How can an antibody cover a patch of hydrophobic side chains while accommodating the acidic groups scattered through it? That is the problem posed by this site on a bacterial YdhG-like domain-containing protein, where a helix, a strand and nearby loops bring the two kinds of chemistry together.

The target sequence is: MPGWKRQIGQRIDAIVTRVCPDVQKAVKWNTPLYGKEDGRFFAMYCYRNYVQLTFLRGTSLTPVPPVSSKMEGTRYVHIRENDVLDEALIADWIVQASRLPGVKL

The starting antibody Fv is: VH: QVQLVQSGAEVKKPGSSVKVSCKASGYTFTSYAISWVRQAPGQGLEYLGYIILKSDITNYNDKFKGRVTITADKSTSTAYMELSSLRSEDTAVYYCARLRVDWYSRRLDVWGQGTMVTVSS VL: DVVMTQSPLSLPVTLGQPASISCRSSQSLVDSNGDNLLYWFQQRPGQSPRRLIYKASNRASGVPDRFSGSGSGTDFTLKISRVEAEDVGVYYCMQLLIVLLTFGQGTKLEIK

Structure prediction before any mutation:
Amino acid sequence: MPGWKRQIGQRIDAIVTRVCPDVQKAVKWNTPLYGKEDGRFFAMYCYRNYVQLTFLRGTSLTPVPPVSSKMEGTRYVHIRENDVLDEALIADWIVQASRLPGVKL
Amino acid sequence: QVQLVQSGAEVKKPGSSVKVSCKASGYTFTSYAISWVRQAPGQGLEYLGYIILKSDITNYNDKFKGRVTITADKSTSTAYMELSSLRSEDTAVYYCARLRVDWYSRRLDVWGQGTMVTVSS
Amino acid sequence: DVVMTQSPLSLPVTLGQPASISCRSSQSLVDSNGDNLLYWFQQRPGQSPRRLIYKASNRASGVPDRFSGSGSGTDFTLKISRVEAEDVGVYYCMQLLIVLLTFGQGTKLEIK
Repeated sequence: MPGWKRQIGQRIDAIVTRVCPDVQKAVKWNTPLYGKEDGRFFAMYCYRNYVQLTFLRGTSLTPVPPVSSKMEGTRYVHIRENDVLDEALIADWIVQASRLPGVKL
Repeated sequence: QVQLVQSGAEVKKPGSSVKVSCKASGYTFTSYAISWVRQAPGQGLEYLGYIILKSDITNYNDKFKGRVTITADKSTSTAYMELSSLRSEDTAVYYCARLRVDWYSRRLDVWGQGTMVTVSS
Repeated sequence: DVVMTQSPLSLPVTLGQPASISCRSSQSLVDSNGDNLLYWFQQRPGQSPRRLIYKASNRASGVPDRFSGSGSGTDFTLKISRVEAEDVGVYYCMQLLIVLLTFGQGTKLEIK
């Protein structure tokens, strides 16, 4: 990850660890995956112009993350270099997602 | 009908604490955040912080960090704001307000009636 | 911290005449989508604040069309095309950066 994307990734990983201390982390296809015993609930991916946060049951979150997906139930957030990062909302989404049924990948 | 109803006025001594309640009705309590804002006599509005009710995640104005605590009781749909180590400068009307948090926007749409807190020796 | 500065602080206006209130922020309020995170509130005497304008130029539900907001970046304006007696009160601008919400000092609108 480039410098600003790496910093964002580290901040998000710290949030997940803080609000979900029992989270199971893995890397598959260069993608950090976050889950629990019944499946995954969250992922990050580094694109050229943004970091993508993936909420696998994003349509069941409140508020619903803004970017739609062709994958049923999935929603994204795109974080760009100069975005002000709403860590409280991200933390809230992670807590909500961790309480939903996981997704087997 | 969406309502936020706050606890009654309080008179406090310097150095003590105050806890103001904000009871919500007419909507799904955990679908919004509750924010707290104060207004000293003859002064403008000053933001204290908020709580996201679904996860109990809080965010505080650094000016009040260490003195303000925002909590909620979901079983009674009630949010609380506690301010410790009170000073005369804390004399103000304290408002709760419903905050809708979206990734690209925030909205303070419904306000409580206000709670006057007077700090005097 | 983002500092919000309003002018004027006191605005006496004749009924039926226009009113204009300026708000300046110490840094740009434009987010990555091009939206201005600037909001206007009205507080009538003895009442809680109510929302007038969100994202610099969008009227909230139930707000009369005589209220309009404009501006971008650091300079914003609230206009009332024809002041009515019910418009008496204090008007605040507020910025909505994710970490800290801050308000302007307020502008007291009164009928002269």

All structures and rankings here come from computation, and none from measurement. HC and LC mark the antibody's heavy and light chains, and numbering is sequential along each chain. Each design is compared with the parent, the best design so far, which stays in place unless a replacement is named.

## LC D31R

What does LC D31R, a charge reversal in CDR-L1, do? It ranks far better and becomes the parent. The aspartate has no stable target contact, and the arginine only grazes target V84. That hardly explains the gain, though a positive charge may suit a loop carrying target D83 and D86.

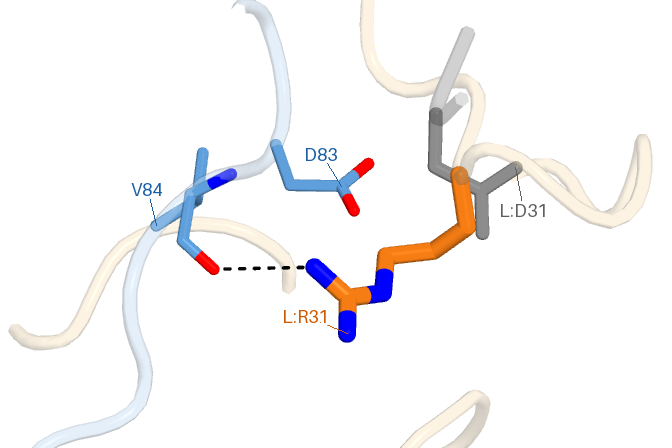
LC D31R is shown near target D83 and V84, with the old side chain gray, the new one orange and target residues blue. Dashes in these pictures mark polar contacts in a single prediction; some don't hold up in repeat predictions, and the text doesn't count them.

## HC S55R

How does HC S55R fare in CDR-H2? It ranks far lower. The serine hydrogen-bonds to target D92 and rests against D92 and V95, whereas the arginine design cannot be placed reliably. A small polar group probably fits against this helix better than a long charged one.

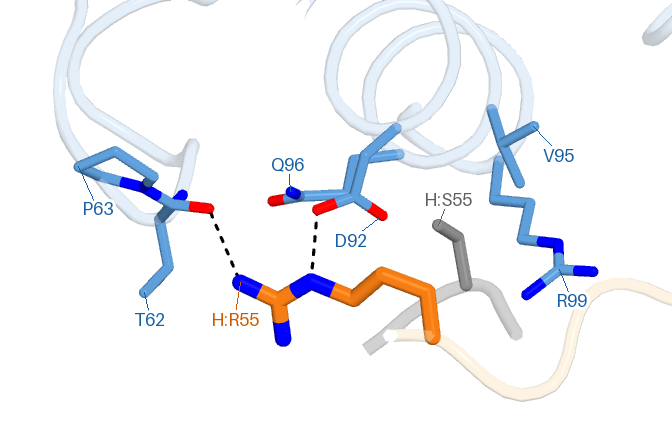
HC S55R is shown with target D92, V95, Q96 and R99.

## HC I57N

What if HC I57N makes a nearby position polar? Binding is predicted to weaken greatly. The isoleucine lies across target A88, A91 and D92, and no dependable pose emerges with asparagine. The two are similar in size, so lost hydrophobic packing is a plausible cause.

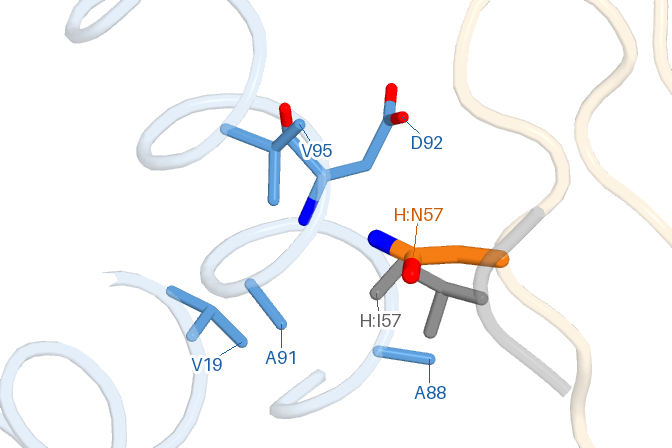
HC I57N appears beside target A88, A91, D92 and V95.

## HC V101F

What comes of enlarging a CDR-H3 side chain with HC V101F? The design is far inferior by the score. Both residues pack against target L89, so the contacts leave the drop unexplained, although the ring may be too bulky.

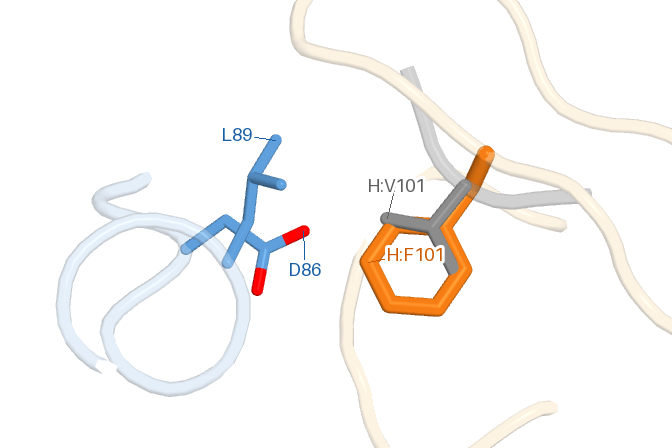
HC V101F is drawn with target D86 and L89.

## HC Y104L

Does HC Y104L, which removes a CDR-H3 ring, change the ranking? It stays about level, and the parent is retained. Tyrosine leans on target P66, while leucine meets V84 and makes a backbone hydrogen bond to D86. HC K54 also gains a backbone hydrogen bond to target R99. The new contacts may offset the lost one.

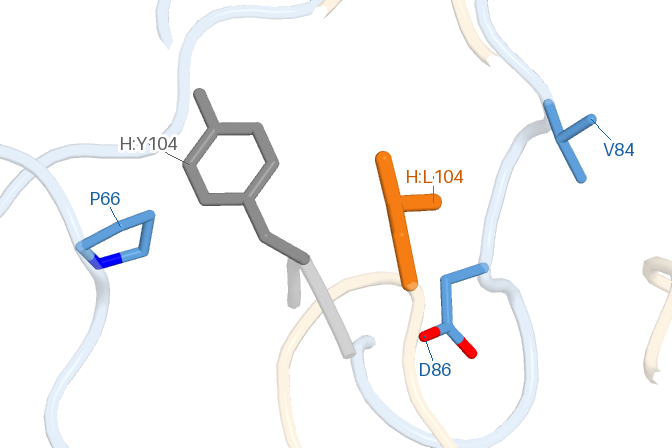
HC Y104L is shown with target P66, V84 and D86.

## HC D102N

And HC D102N, which turns a CDR-H3 acid into an amide? It ranks much worse. Aspartate only brushes target P63 and L89, and asparagine sits more firmly against P63. These contacts do not account for the loss; the charge may matter to the loop's shape or electrostatics.

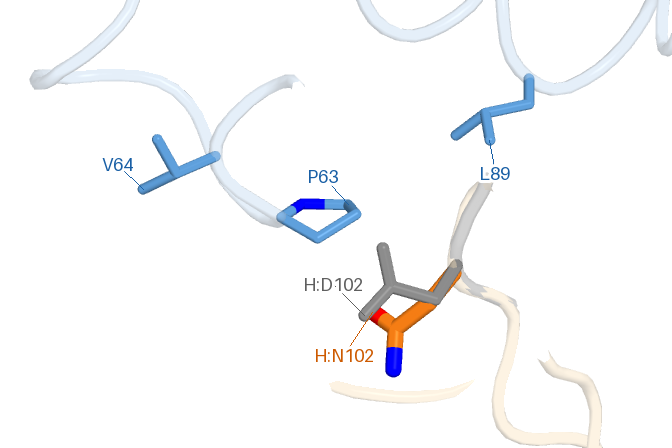
HC D102N appears near target P63, V64 and L89.

## HC W103P

What happens with HC W103P in the middle of CDR-H3? Predicted binding weakens sharply. Tryptophan spans target P66, V77, I79, D86, L89, I90 and W93, a largely hydrophobic surface. With proline, the complex has no trustworthy pose. Proline cannot cover the same area and may also distort the loop.

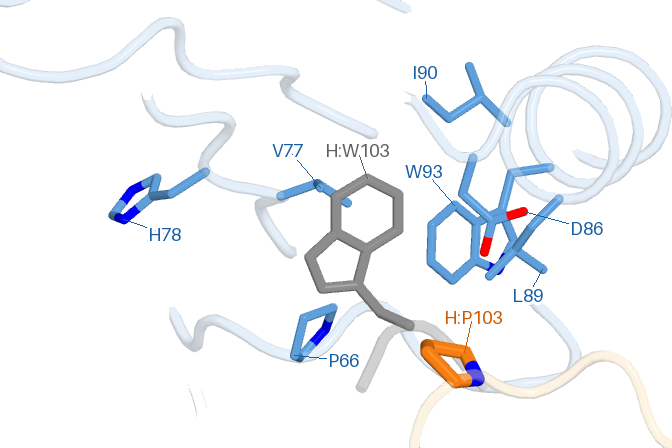
HC W103P is drawn among target P66, V77, L89, I90 and W93.

## HC D56G/R100Y and LC L101A

How do HC D56G/R100Y and LC L101A perform together? The design ranks higher, and all three mutations are carried forward. None of the old residues touches the target steadily, nor does LC A101. HC G56 now skims target D92, HC Y100 skims target P63, and LC R31 gains a salt bridge to target D86. Removing an acid near target D92 might help, but no single mutation can be credited.

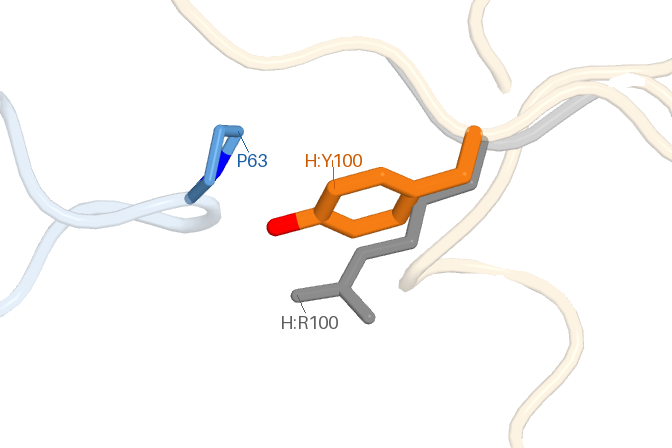
HC R100Y is shown beside target P63.

## HC V101D/W103T/R106L

Where does HC V101D/W103T/R106L, all in CDR-H3, place? Far lower than the parent. In the parent, HC V101 meets target L89, HC W103 covers the hydrophobic patch, and HC R106 forms a salt bridge with target D86. The variant's placement is uncertain. Losing the tryptophan probably contributes, but the three effects cannot be separated.

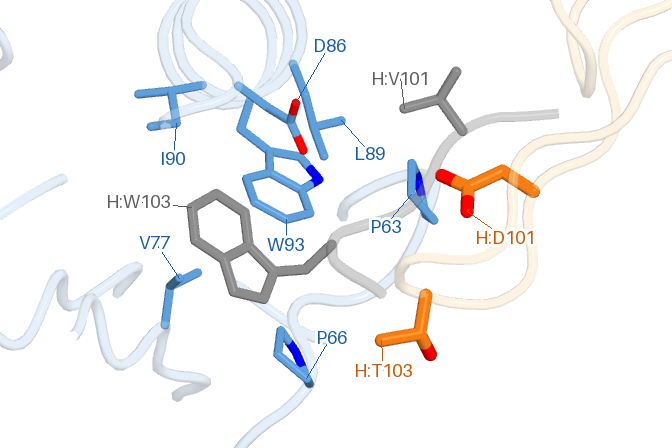
HC W103T and V101D, laid onto the earlier design's pose, are shown with target P66, V77, L89 and W93.

## HC I57Y

What does an aromatic ring bring in HC I57Y? The design ranks far worse. Tyrosine keeps the isoleucine's contacts with target A88, A91 and D92, and HC W103 picks up target L89. However, HC I52 loses target A88, and HC S55 loses its packing and backbone hydrogen bond with target D92. The larger residue seems to unsettle its neighbors.

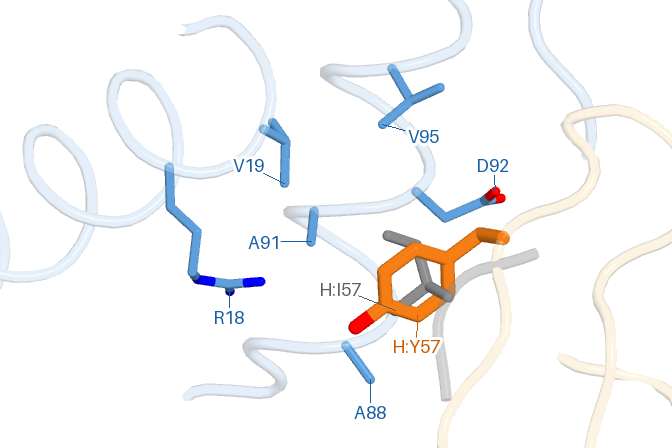
HC I57Y appears with target A88, A91, D92 and V95.

## HC I52Y

What about the same exchange elsewhere in CDR-H2, HC I52Y? This design is superior by the score and becomes the parent. Tyrosine retains contact with target A88 and D92 and adds L89, suggesting fuller coverage of the helix.

The surroundings shift too. HC K54 gains hydrogen bonds to target T62 and R99, and HC I57 trades target A88 for V95. HC S55 loses its backbone hydrogen bond to target D92, and LC R31 its salt bridge to target D86.

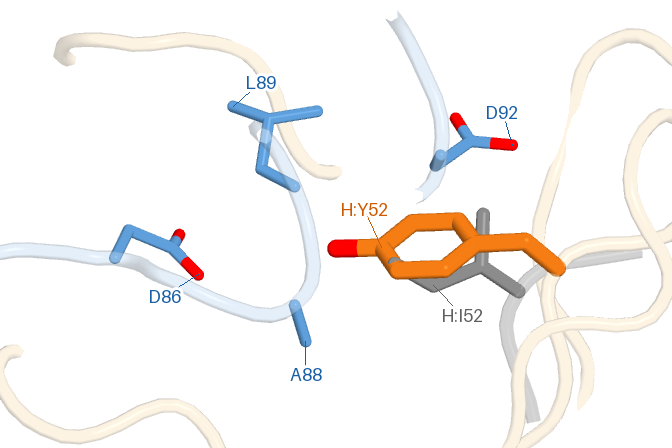
HC I52Y is drawn with target D86, A88, L89 and D92.

## HC Y52F

Does it matter if HC Y52F removes the hydroxyl? The ranking is essentially unchanged, so tyrosine stays. Phenylalanine contacts the same target residues, A88, L89 and D92, while LC I98 settles against target V84. The ring therefore appears to be the useful part.

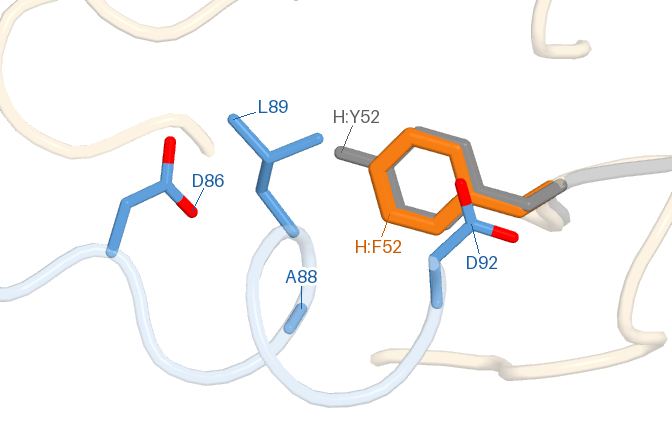
HC Y52F is shown with target D86, A88, L89 and D92.

## HC K54Q/D102G and LC R31S

What is the effect of HC K54Q/D102G with LC R31S? The combination ranks lower. HC Q54 keeps the lysine's contacts with target Q96 and R99 but loses T62. HC G102 only brushes target P63, where the aspartate packs, and L89. LC S31 lacks the arginine's hydrogen bond to the target V84 backbone, and LC S32 loses its bond to target D83. Any of these losses could contribute.

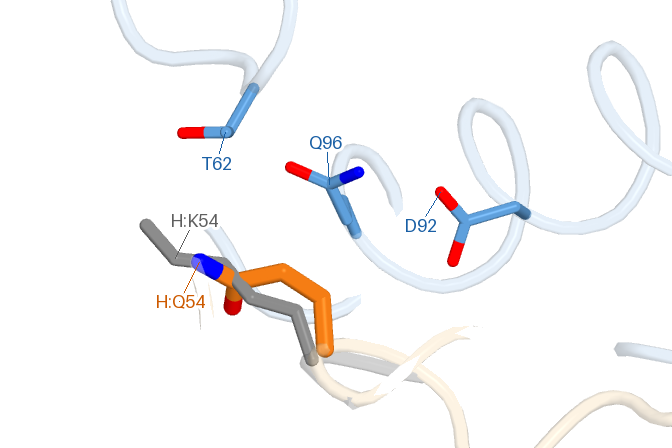
HC K54Q appears with target T62, D92 and Q96.

## HC S55R in the current parent

Does HC S55R behave differently now that its loop has changed? It again ranks far worse. Arginine lies against target D92 and Q96 without the serine's hydrogen bond, and brings its positive charge close to target R99. HC K54 loses its bond to target R99, and HC I57 its contact with target A91. Both crowding and repulsion are plausible.

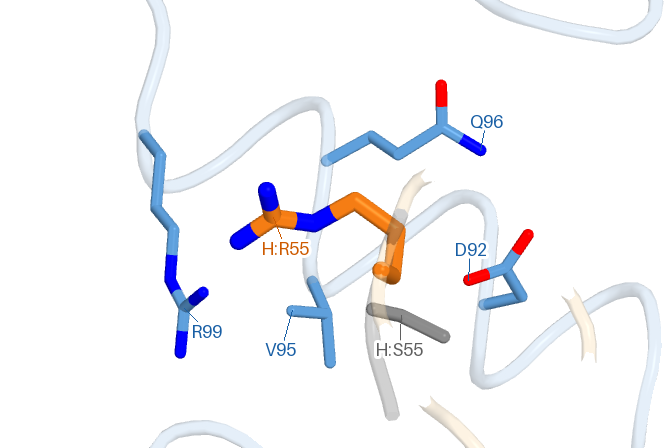
HC S55R is drawn beside target D92, V95, Q96 and R99.

## HC I57Y/D102S and LC I98W

How does HC I57Y/D102S fare alongside LC I98W in CDR-L3? It is far inferior by the score. LC W98 meets target V84 more fully than isoleucine does, but HC S102 loosens the contact with target P63. HC Y57 exchanges target D92 and V95 for R18 and A88. Single mutations at both HC positions also rank poorly, so the effect of the LC mutation remains unknown.

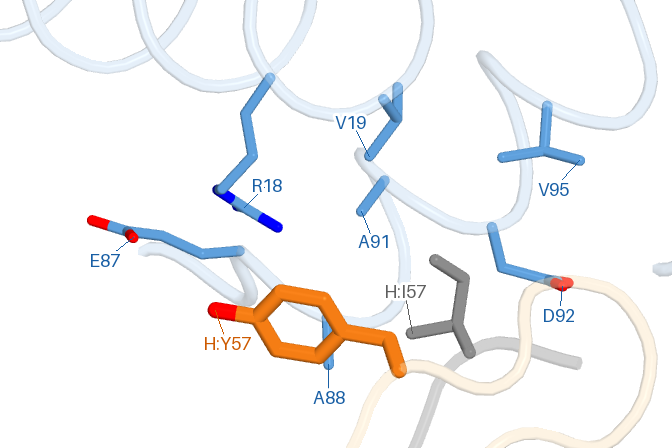
HC I57Y is shown with target R18, A88, A91, D92 and V95.

## HC R106Q

What follows when HC R106Q neutralizes a CDR-H3 charge? The mutation is predicted to weaken binding greatly. Glutamine still reaches target D86, but a hydrogen bond replaces the salt bridge. This suggests that the charge pairing itself matters.

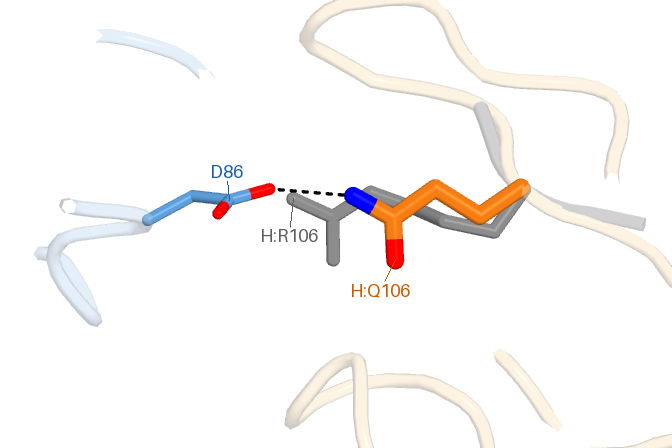
HC R106Q appears next to target D86.

## HC S31H

Does HC S31H in CDR-H1 make a difference? It ranks about the same and is not kept. Histidine rests on target T62, which serine scarcely reaches, but extra contact at this edge seems to add little.

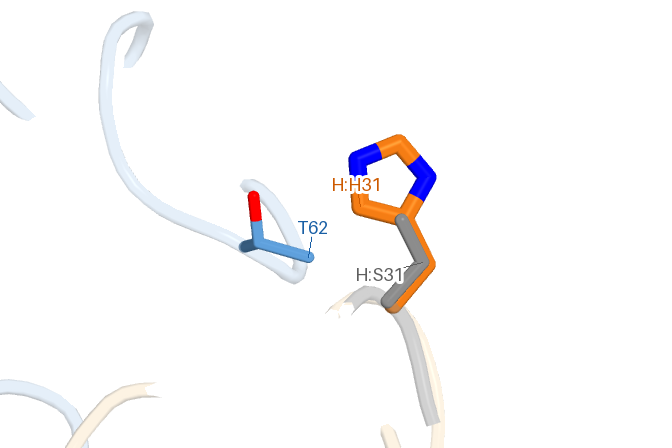
HC S31H is drawn beside target T62.

## HC S55W

How does a large, uncharged side chain do in HC S55W? The design ranks much lower. Tryptophan contacts target V95, Q96 and R99 but gives up the serine's hydrogen bond to D92. HC K54 also loses its bonds to target T62 and R99. Since arginine fares poorly too, size or the missing hydrogen bond is a likelier explanation than charge alone.

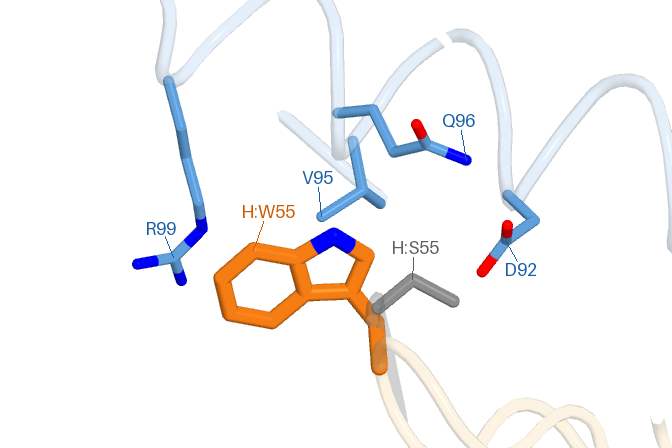
HC S55W is shown with target D92, V95, Q96 and R99.

## The overall best design

Which design leads the series? It carries HC I52Y/D56G/R100Y and LC D31R/L101A, ranks far better than the start, and has a confidently predicted interface.

Its sequence is: VH: QVQLVQSGAEVKKPGSSVKVSCKASGYTFTSYAISWVRQAPGQGLEYLGYIYLKSGITNYNDKFKGRVTITADKSTSTAYMELSSLRSEDTAVYYCARLYVDWYSRRLDVWGQGTMVTVSS VL: DVVMTQSPLSLPVTLGQPASISCRSSQSLVRSNGDNLLYWFQQRPGQSPRRLIYKASNRASGVPDRFSGSGSGTDFTLKISRVEAEDVGVYYCMQLLIVLATFGQGTKLEIK

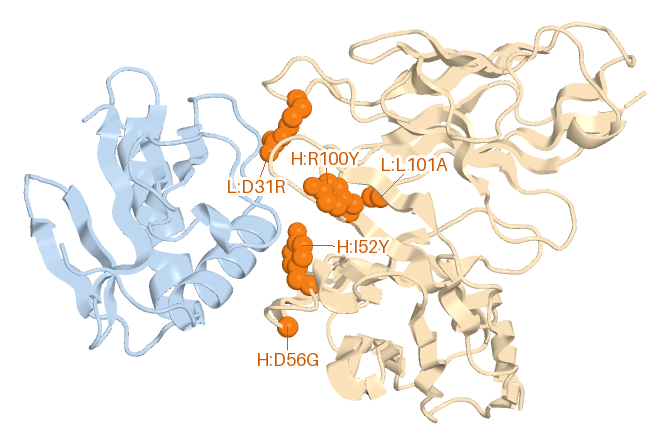
The final complex shows the target in pale blue, the binder in pale orange and side chains that differ from the start as orange spheres.

## What the target wants

What do the predictions favor? At the center, they favor tryptophan at HC 103 over target P66, V77, I79, I90 and W93, with a compact valine at HC 101 against target L89. Along the helix, they prefer an aromatic ring at HC 52, a small hydrogen-bonding serine at HC 55 and isoleucine at HC 57. At the acidic loop, they favor arginine at HC 106 paired with target D86, and another at LC 31 near target V84. Aspartate is preferred at HC 102, for reasons the contacts leave open.

The predictions argue against bulk at HC 55 or 101, asparagine or tyrosine at HC 57, and loss of the HC 103 ring or the HC 106 charge. A larger side chain can keep or add contacts and still rank lower, so its effect on neighboring residues deserves as much attention as its own fit.